# Mutating a minibinder against XylG

The target was the bacterial D-xylose transport ATP-binding protein XylG.

Target sequence: MSWLLEMKNITKTFGTVKAVDNISLRLNAGEVVSICGENGSGKSTLMKVLCGIYPHGSYDGEIIFAGETLKPNHIRDTERKGIAIIHQELALVKHLSVLENIFLGAEISRYGLLDYETMTLRCQKLLAQVNLTISPDTRVGDLGLGQQQLVEIAKALNKQVRLLILDEPTASLTEQETAILLDIIRDLQAHGIACIYISHKLNEVKAISDTICVALLNK

Starting binder sequence: GEYDELSDNILEFAIELFERIKELIKDLGLKRLRTVTIYFSKGGSKVEEVIVHYYDKNGKNQEINADLSGYDALTIDEIIELVKEKLKKKERKQ

The predicted pose of the binder on its target:
Amino acid sequence: MSWLLEMKNITKTFGTVKAVDNISLRLNAGEVVSICGENGSGKSTLMKVLCGIYPHGSYDGEIIFAGETLKPNHIRDTERKGIAIIHQELALVKHLSVLENIFLGAEISRYGLLDYETMTLRCQKLLAQVNLTISPDTRVGDLGLGQQQLVEIAKALNKQVRLLILDEPTASLTEQETAILLDIIRDLQAHGIACIYISHKLNEVKAISDTICVALLNK
Amino acid sequence: GEYDELSDNILEFAIELFERIKELIKDLGLKRLRTVTIYFSKGGSKVEEVIVHYYDKNGKNQEINADLSGYDALTIDEIIELVKEKLKKKERKQ
């Protein structure tokens, strides 16, 4: 069986600084691969290359996903292929509700009108999946940071993902919230969804990963 | 940094392997180690693969891949010997 993802010899340079220097990474469907290392080691930059934040032409190397060479210009290009990223920094719109955030850019319509009934039911299901007991109408800005992180995860789960990238996802979570996240990752894995888990917290890495990748650069 | 939850075994093993490969690159007369990527099995119990990028004696970028998946858990010394053989083989092809 071929790899779901191959990143081959990726280099990303900012001015004179190589943030990522000739790094390769691969994984199969249903695999959890962790990337370990200290903050500032280029892990997040590598993922920004993968998801199209740093577009094709701005890096060296090749990305093959599901048998196709990726040449993404925007994050939307990789999202259409089933790649989703949960960033270290929260990307929610604080003045919008939980429901509005989850369906932003993915609104459900019926007969040309927004289908709030369907979106509410799906939102409730997603919130249950991340173990949040809150109203879909709750304003995101009124939530604690850990709750906001779980809403971000729920938003990603609303997409048809094949590969989920989690970039330091437990930085604002309690131990209980972290356990919920790891169980969610195990459930995704059981359904054939691949995950890249970026963390410096090795207990979590050992608990969730099929493979642990350590990349070391000679500076 | 402060890594209360890091297992020093995995990172310590990886750093030692990296430094040994760096010395190996120097000892073989190659120009410079660039990166080492190490894949560990589930739970970090063994090294399954080592990928080495380096500049050869002409300054050209080269890559070797030591697939260790067919072995039981190898020591650093044993991994270094396998990496050394791969490097020598790669350099003979130039």

All structures and outcomes below were predicted by computation, and none was tested experimentally.

## Trial 1: F18→E, K42→A

In the starting binder, the first baseline, helix residue F18 lay against target L216, L217 and N218, while loop residue K42 shared a backbone hydrogen bond with target D210. According to the prediction, these mutations made the binder worse at holding the target.

A42 kept the backbone bond, but E18 reached only target L216. Replacing a broad aromatic ring with a charge probably cost hydrophobic packing.

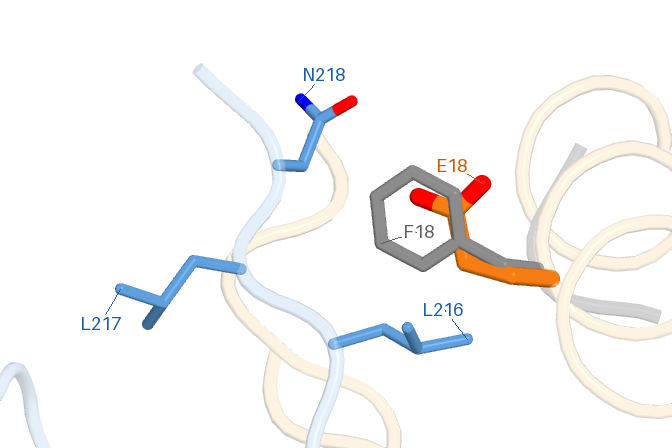
F18→E beside target L216, L217 and N218, with the old side chain gray, the new one orange and target residues blue. In every panel, a dashed line is a polar contact in that particular model; the text counts only contacts that most of the models share.

## Trial 2: F40→S, K42→R, E63→K

Binder F40, on the first strand, paired its backbone with target I212 and rested against V214. K42 bonded to target D210, and third-strand E63 to target N9. Predicted binding showed a large loss relative to the baseline.

S40 kept the pairing but lost target V214, and K63 lost its hydrogen bond. These losses apparently outweighed R42's new salt bridge to target D210.

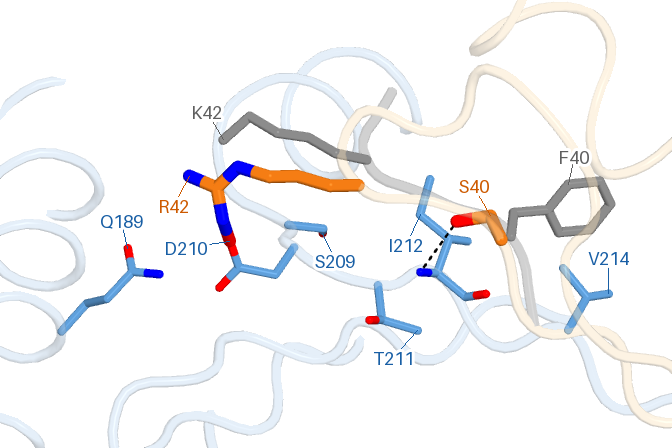
F40→S and K42→R near target D210, I212 and V214.

## Trial 3: E5→I, K22→E, L33→K, G43→N

Binder K22, in the helix, and the backbone of first-strand L33 both hydrogen-bonded to target N218. Loop residue G43 grazed target K206 and I212, while helical E5 had no steady contact. The mutations were expected to weaken the complex greatly.

The bonds to target N218 from binder positions 22, 33 and neighboring 32 disappeared, a plausible cause that could not be assigned to one mutation.

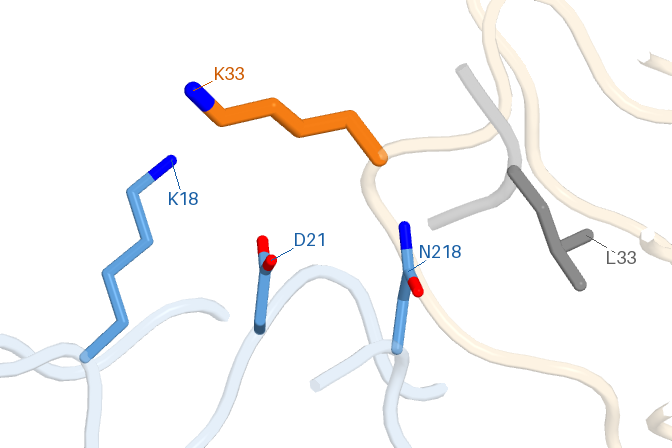
L33→K near target K18, D21 and N218, with the old binder laid onto the new pose.

## Trial 4: E5→S, S7→Y, Y39→L

Binder E5 lay outside the interface, and helical S7 touched target L202. First-strand Y39 contacted target T211 and C213 and hydrogen-bonded to the S24 backbone. Modelled binding was on par with the baseline, which was retained.

Y7 only brushed target K206. L39 kept the packing without the hydrogen bond, suggesting that the tyrosine hydroxyl was dispensable.

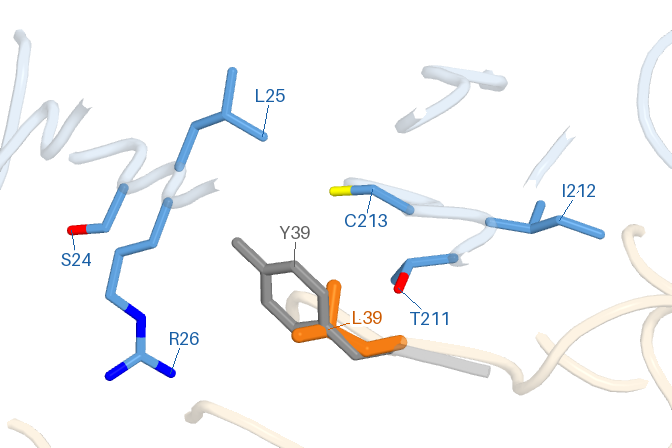
Y39→L near target S24, T211 and C213.

## Trial 5: I10→T, K22→Q, K42→E, E49→R

In the binder helix, I10 leaned on target K206 and K22 bonded to target N218. K42 paired with target D210, and second-strand E49 formed a salt bridge with target R26. With these mutations, predicted affinity fell sharply.

No reliable bound arrangement emerged. Repulsion may have contributed, since the old pose would put E42 near target D210 and R49 near target R26.

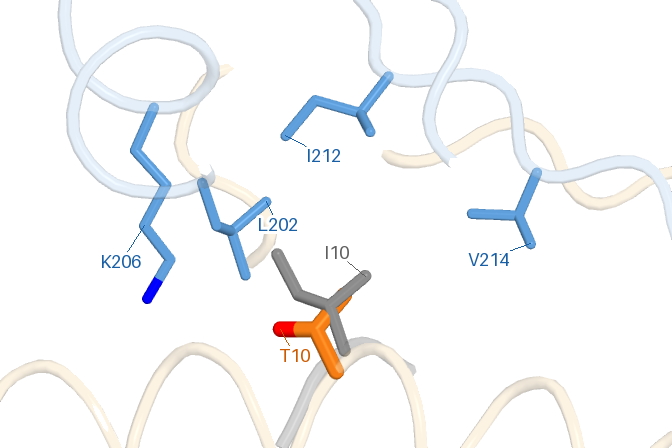
I10→T near target L202 and K206, with the variant laid onto the baseline pose.

## Trial 6: R32→K, R34→F

On the binder's first strand, R32 hydrogen-bonded to the backbones of target N218 and K219. R34 formed a salt bridge with target D21, touched N22, sat near the like-charged K18 and paired with N218. The variant was predicted to hold the target less well.

F34 kept the pairing and lay against target D21 and L217, but the salt bridge and R32's bonds were gone. The arginines' polar contacts probably mattered more than the added packing.

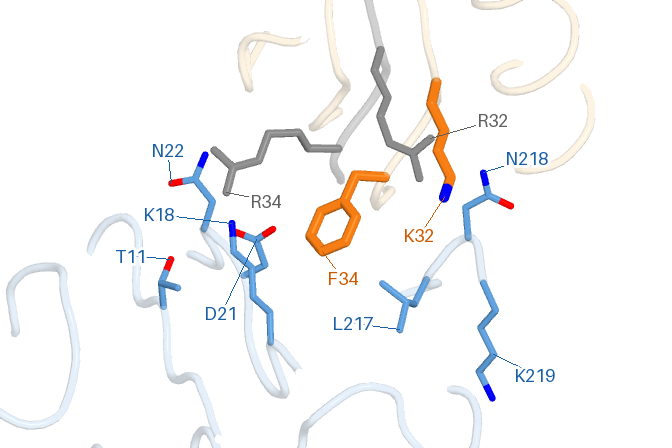
R32→K and R34→F near target D21, L217, N218 and K219.

## Trial 7: Y3→N, T37→S, H53→N

Binder Y3 had no lasting contact, first-strand T37 skimmed the target around V214, and second-strand H53 hydrogen-bonded to target N9 and N22. Computed binding showed parity with the baseline, which stayed in place.

N53 kept the bond to target N22 but not N9, suggesting that a smaller polar residue sufficed. S37 remained marginal.

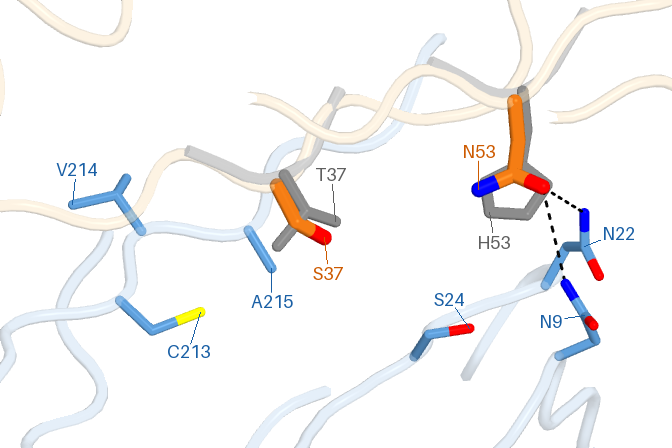
H53→N and T37→S near target N9, N22, V214 and A215.

## Trial 8: E5→P, L6→N, S7→Y, I38→V

Binder E5 and L6 made no steady contact, S7 touched target L202, and first-strand I38 paired with the backbone of target V214. The mutations were expected to leave the complex about as stable, and were not kept.

Y7 again grazed target K206. V38 preserved the pairing, probably because valine, like isoleucine, is hydrophobic and suits a β-strand.

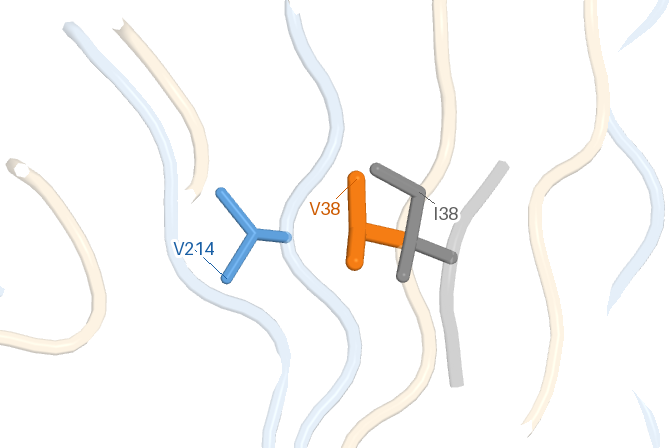
I38→V beside target V214.

## Trial 9: F18→L, Y39→E

Binder F18 covered target L216 through N218, while Y39 met target S24, T211 and C213. Predicted binding was worse than that of the baseline.

L18 touched only target L216, and E39 lost the bond to target S24. Losing that bond had been tolerated in trial 4, so reduced coverage at position 18 or the charge at 39 was the likelier cause.

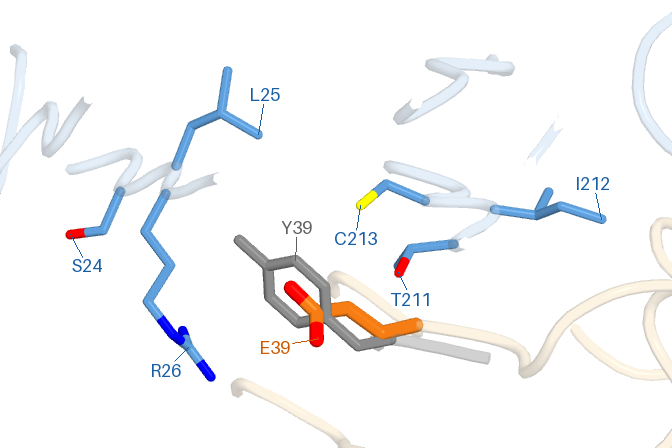
Y39→E near target S24, R26, T211 and C213.

## Trial 10: L6→T, L33→I, I38→R

Binder L6 lay off the interface, while L33 and I38 bonded through their backbones to target N218 and V214, respectively. With these mutations, computed affinity dropped steeply.

The binder could not be placed with confidence. A long, charged R38 may have been ill suited to the hydrophobic target stretch from V214 to L216, although its effect was not isolated.

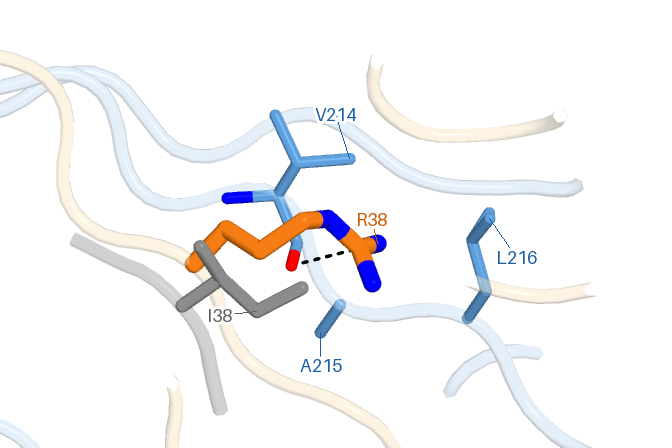
I38→R near target V214, A215 and L216.

## Trial 11: E5→R, S41→K, H53→S

Binder E5 had no stable partner, first-strand S41 brushed target D210 and I212, and H53 bonded to target N9 and N22. According to the prediction, the binder became better at holding the target, and all three mutations entered the baseline.

K41 hydrogen-bonded to target T211, S53 retained the bond to target N22, and R5 stayed uninvolved. Binder T35 traded contact with target L217 for a bond to the D21 backbone. The new hydrogen bonds plausibly helped.

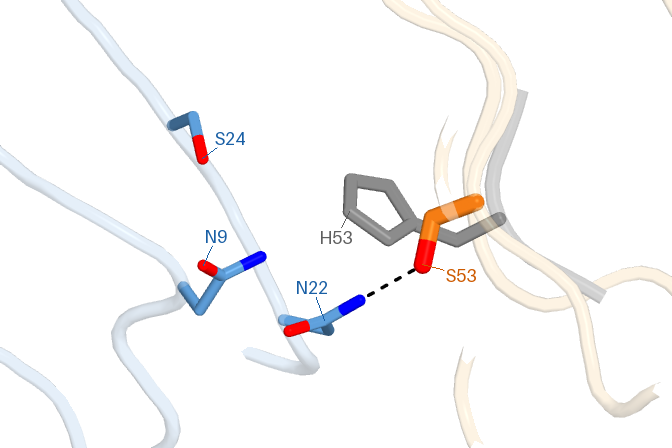
H53→S near target N9, N22 and S24.

## Trial 12: D4→T, L33→E, E49→N

Binder D4 had no steady contact, L33 bonded to target N218, and E49 paired its charge with target R26. The modelled result was a large loss of binding relative to the new baseline.

No dependable complex was obtained. Removing the salt bridge or putting a charge at position 33 could each have contributed.

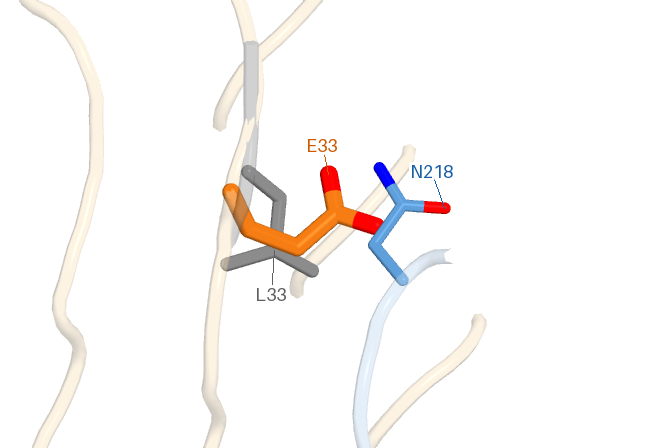
L33→E beside target N218, with the variant laid onto the baseline pose.

## Trial 13: A14→K, R32→I, L33→F, E63→Q

Binder A14, in the helix, sat against target V214. R32 and L33 bonded to target N218, and E63 to target N9. The mutations were expected to weaken the complex severely.

The pose was too uncertain to interpret. Lysine may have crowded the space that alanine occupied, and I32 could not supply arginine's side-chain hydrogen bond.

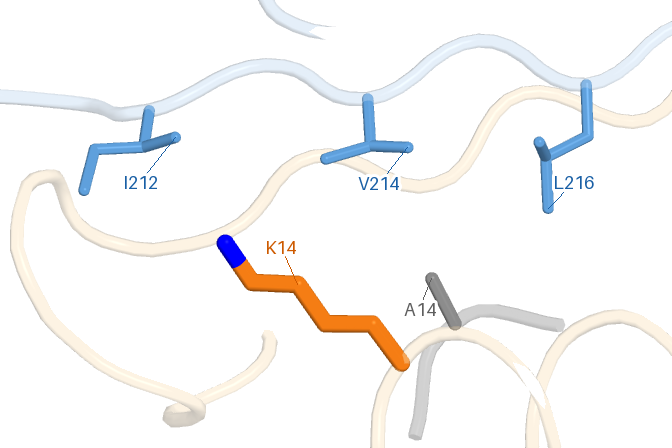
A14→K near target I212, V214 and L216, with the variant laid onto the baseline pose.

## Trial 14: A14→S, E63→Q

Binder A14 rested on target V214, and E63 hydrogen-bonded to target N9. Predicted binding was better than that of the baseline, and both mutations were carried forward.

S14 and Q63 made the same contacts as before, leaving the gain unexplained. It did suggest that Q63 had not driven the loss in trial 13.

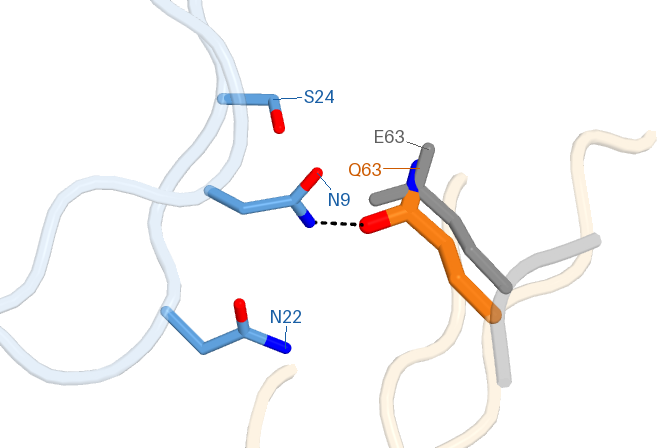
E63→Q near target N9, N22 and S24.

## Trial 15: T35→N, Y39→I, I51→T, S53→N

Binder T35 bonded to the backbone of target D21 and touched I23. Y39 met target S24, T211 and C213, S53 bonded to target N22, and second-strand I51 had no steady contact. With these mutations, predicted affinity rose, and all four joined the baseline.

N35 kept its bond and now touched target L217, while I39 retained only target C213. N53 bonded to both the side chain and backbone of target N22, and binder Q63 also reached that backbone. This richer polar network was a likely source of the gain.

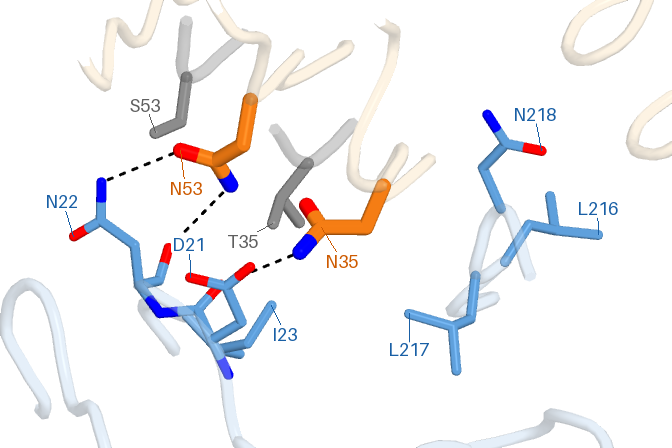
T35→N and S53→N near target D21, N22, I23 and L217.

## Trial 16: F18→L, I38→V, F40→E, N53→Q

Binder F18 covered target L216 through N218, I38 paired with target V214, F40 met target I212 and V214, and N53 held target N22. The variant was predicted to be far worse at holding the target.

V38 and E40 kept their backbone pairing, but E40 lost target V214 and L18 reached only target L216. Q53 bonded only to the target backbone, at D21 and N22. As in trials 1, 2 and 9, lost aromatic packing probably contributed.

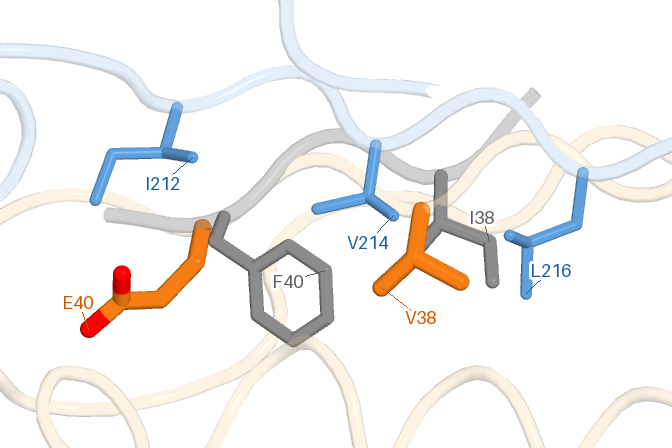
F40→E and I38→V near target I212, V214 and L216.

## The final design

The best design came from trial 15 and was predicted to bind far better than the start. It carried E5→R, A14→S, T35→N, Y39→I, S41→K, I51→T, H53→N and E63→Q.

Final binder sequence: GEYDRLSDNILEFSIELFERIKELIKDLGLKRLRNVTIIFKKGGSKVEEVTVNYYDKNGKNQQINADLSGYDALTIDEIIELVKEKLKKKERKQ

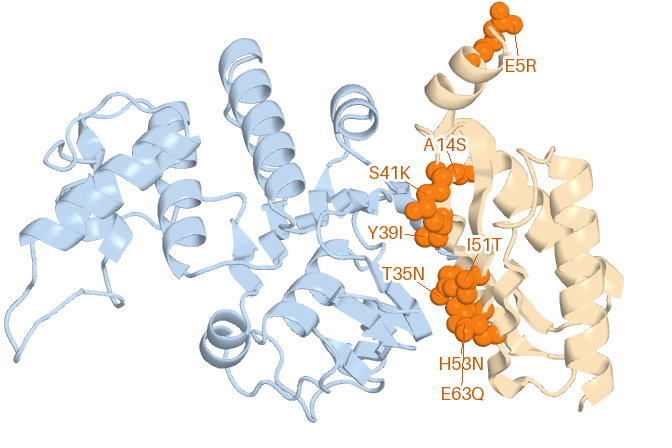
The final complex, with the target pale blue, the binder pale orange and side chains that differ from the start as orange spheres.

## What XylG wanted from a binder

The predictions favored a binder strand whose backbone at positions 34, 36, 38 and 40 paired with target N218, L216, V214 and I212. Pairing alone appeared insufficient, since it survived in several poorer variants. The better designs covered this largely hydrophobic stretch with aromatic F18 and F40, a branched hydrophobic residue at 38 and a small one at 14. Position 39 accepted leucine or isoleucine.

Around that core, the predictions favored complementary charges: binder R34 with target D21, E49 with target R26 and, in the final design, K41 with target E31 and D8 with target K206. Neutral amides at binder positions 35, 53 and 63 suited the target's polar patch of N9, D21 and N22, while binder K22, R32 and the L33 backbone held target N218 and K219.

Because mutations always came in groups, the warnings remained inferences. The predictions disfavored removing either interface phenylalanine, placing long charged side chains at 14 or 38, breaking the salt bridges at 34 or 49, and replacing K22, R32 or L33.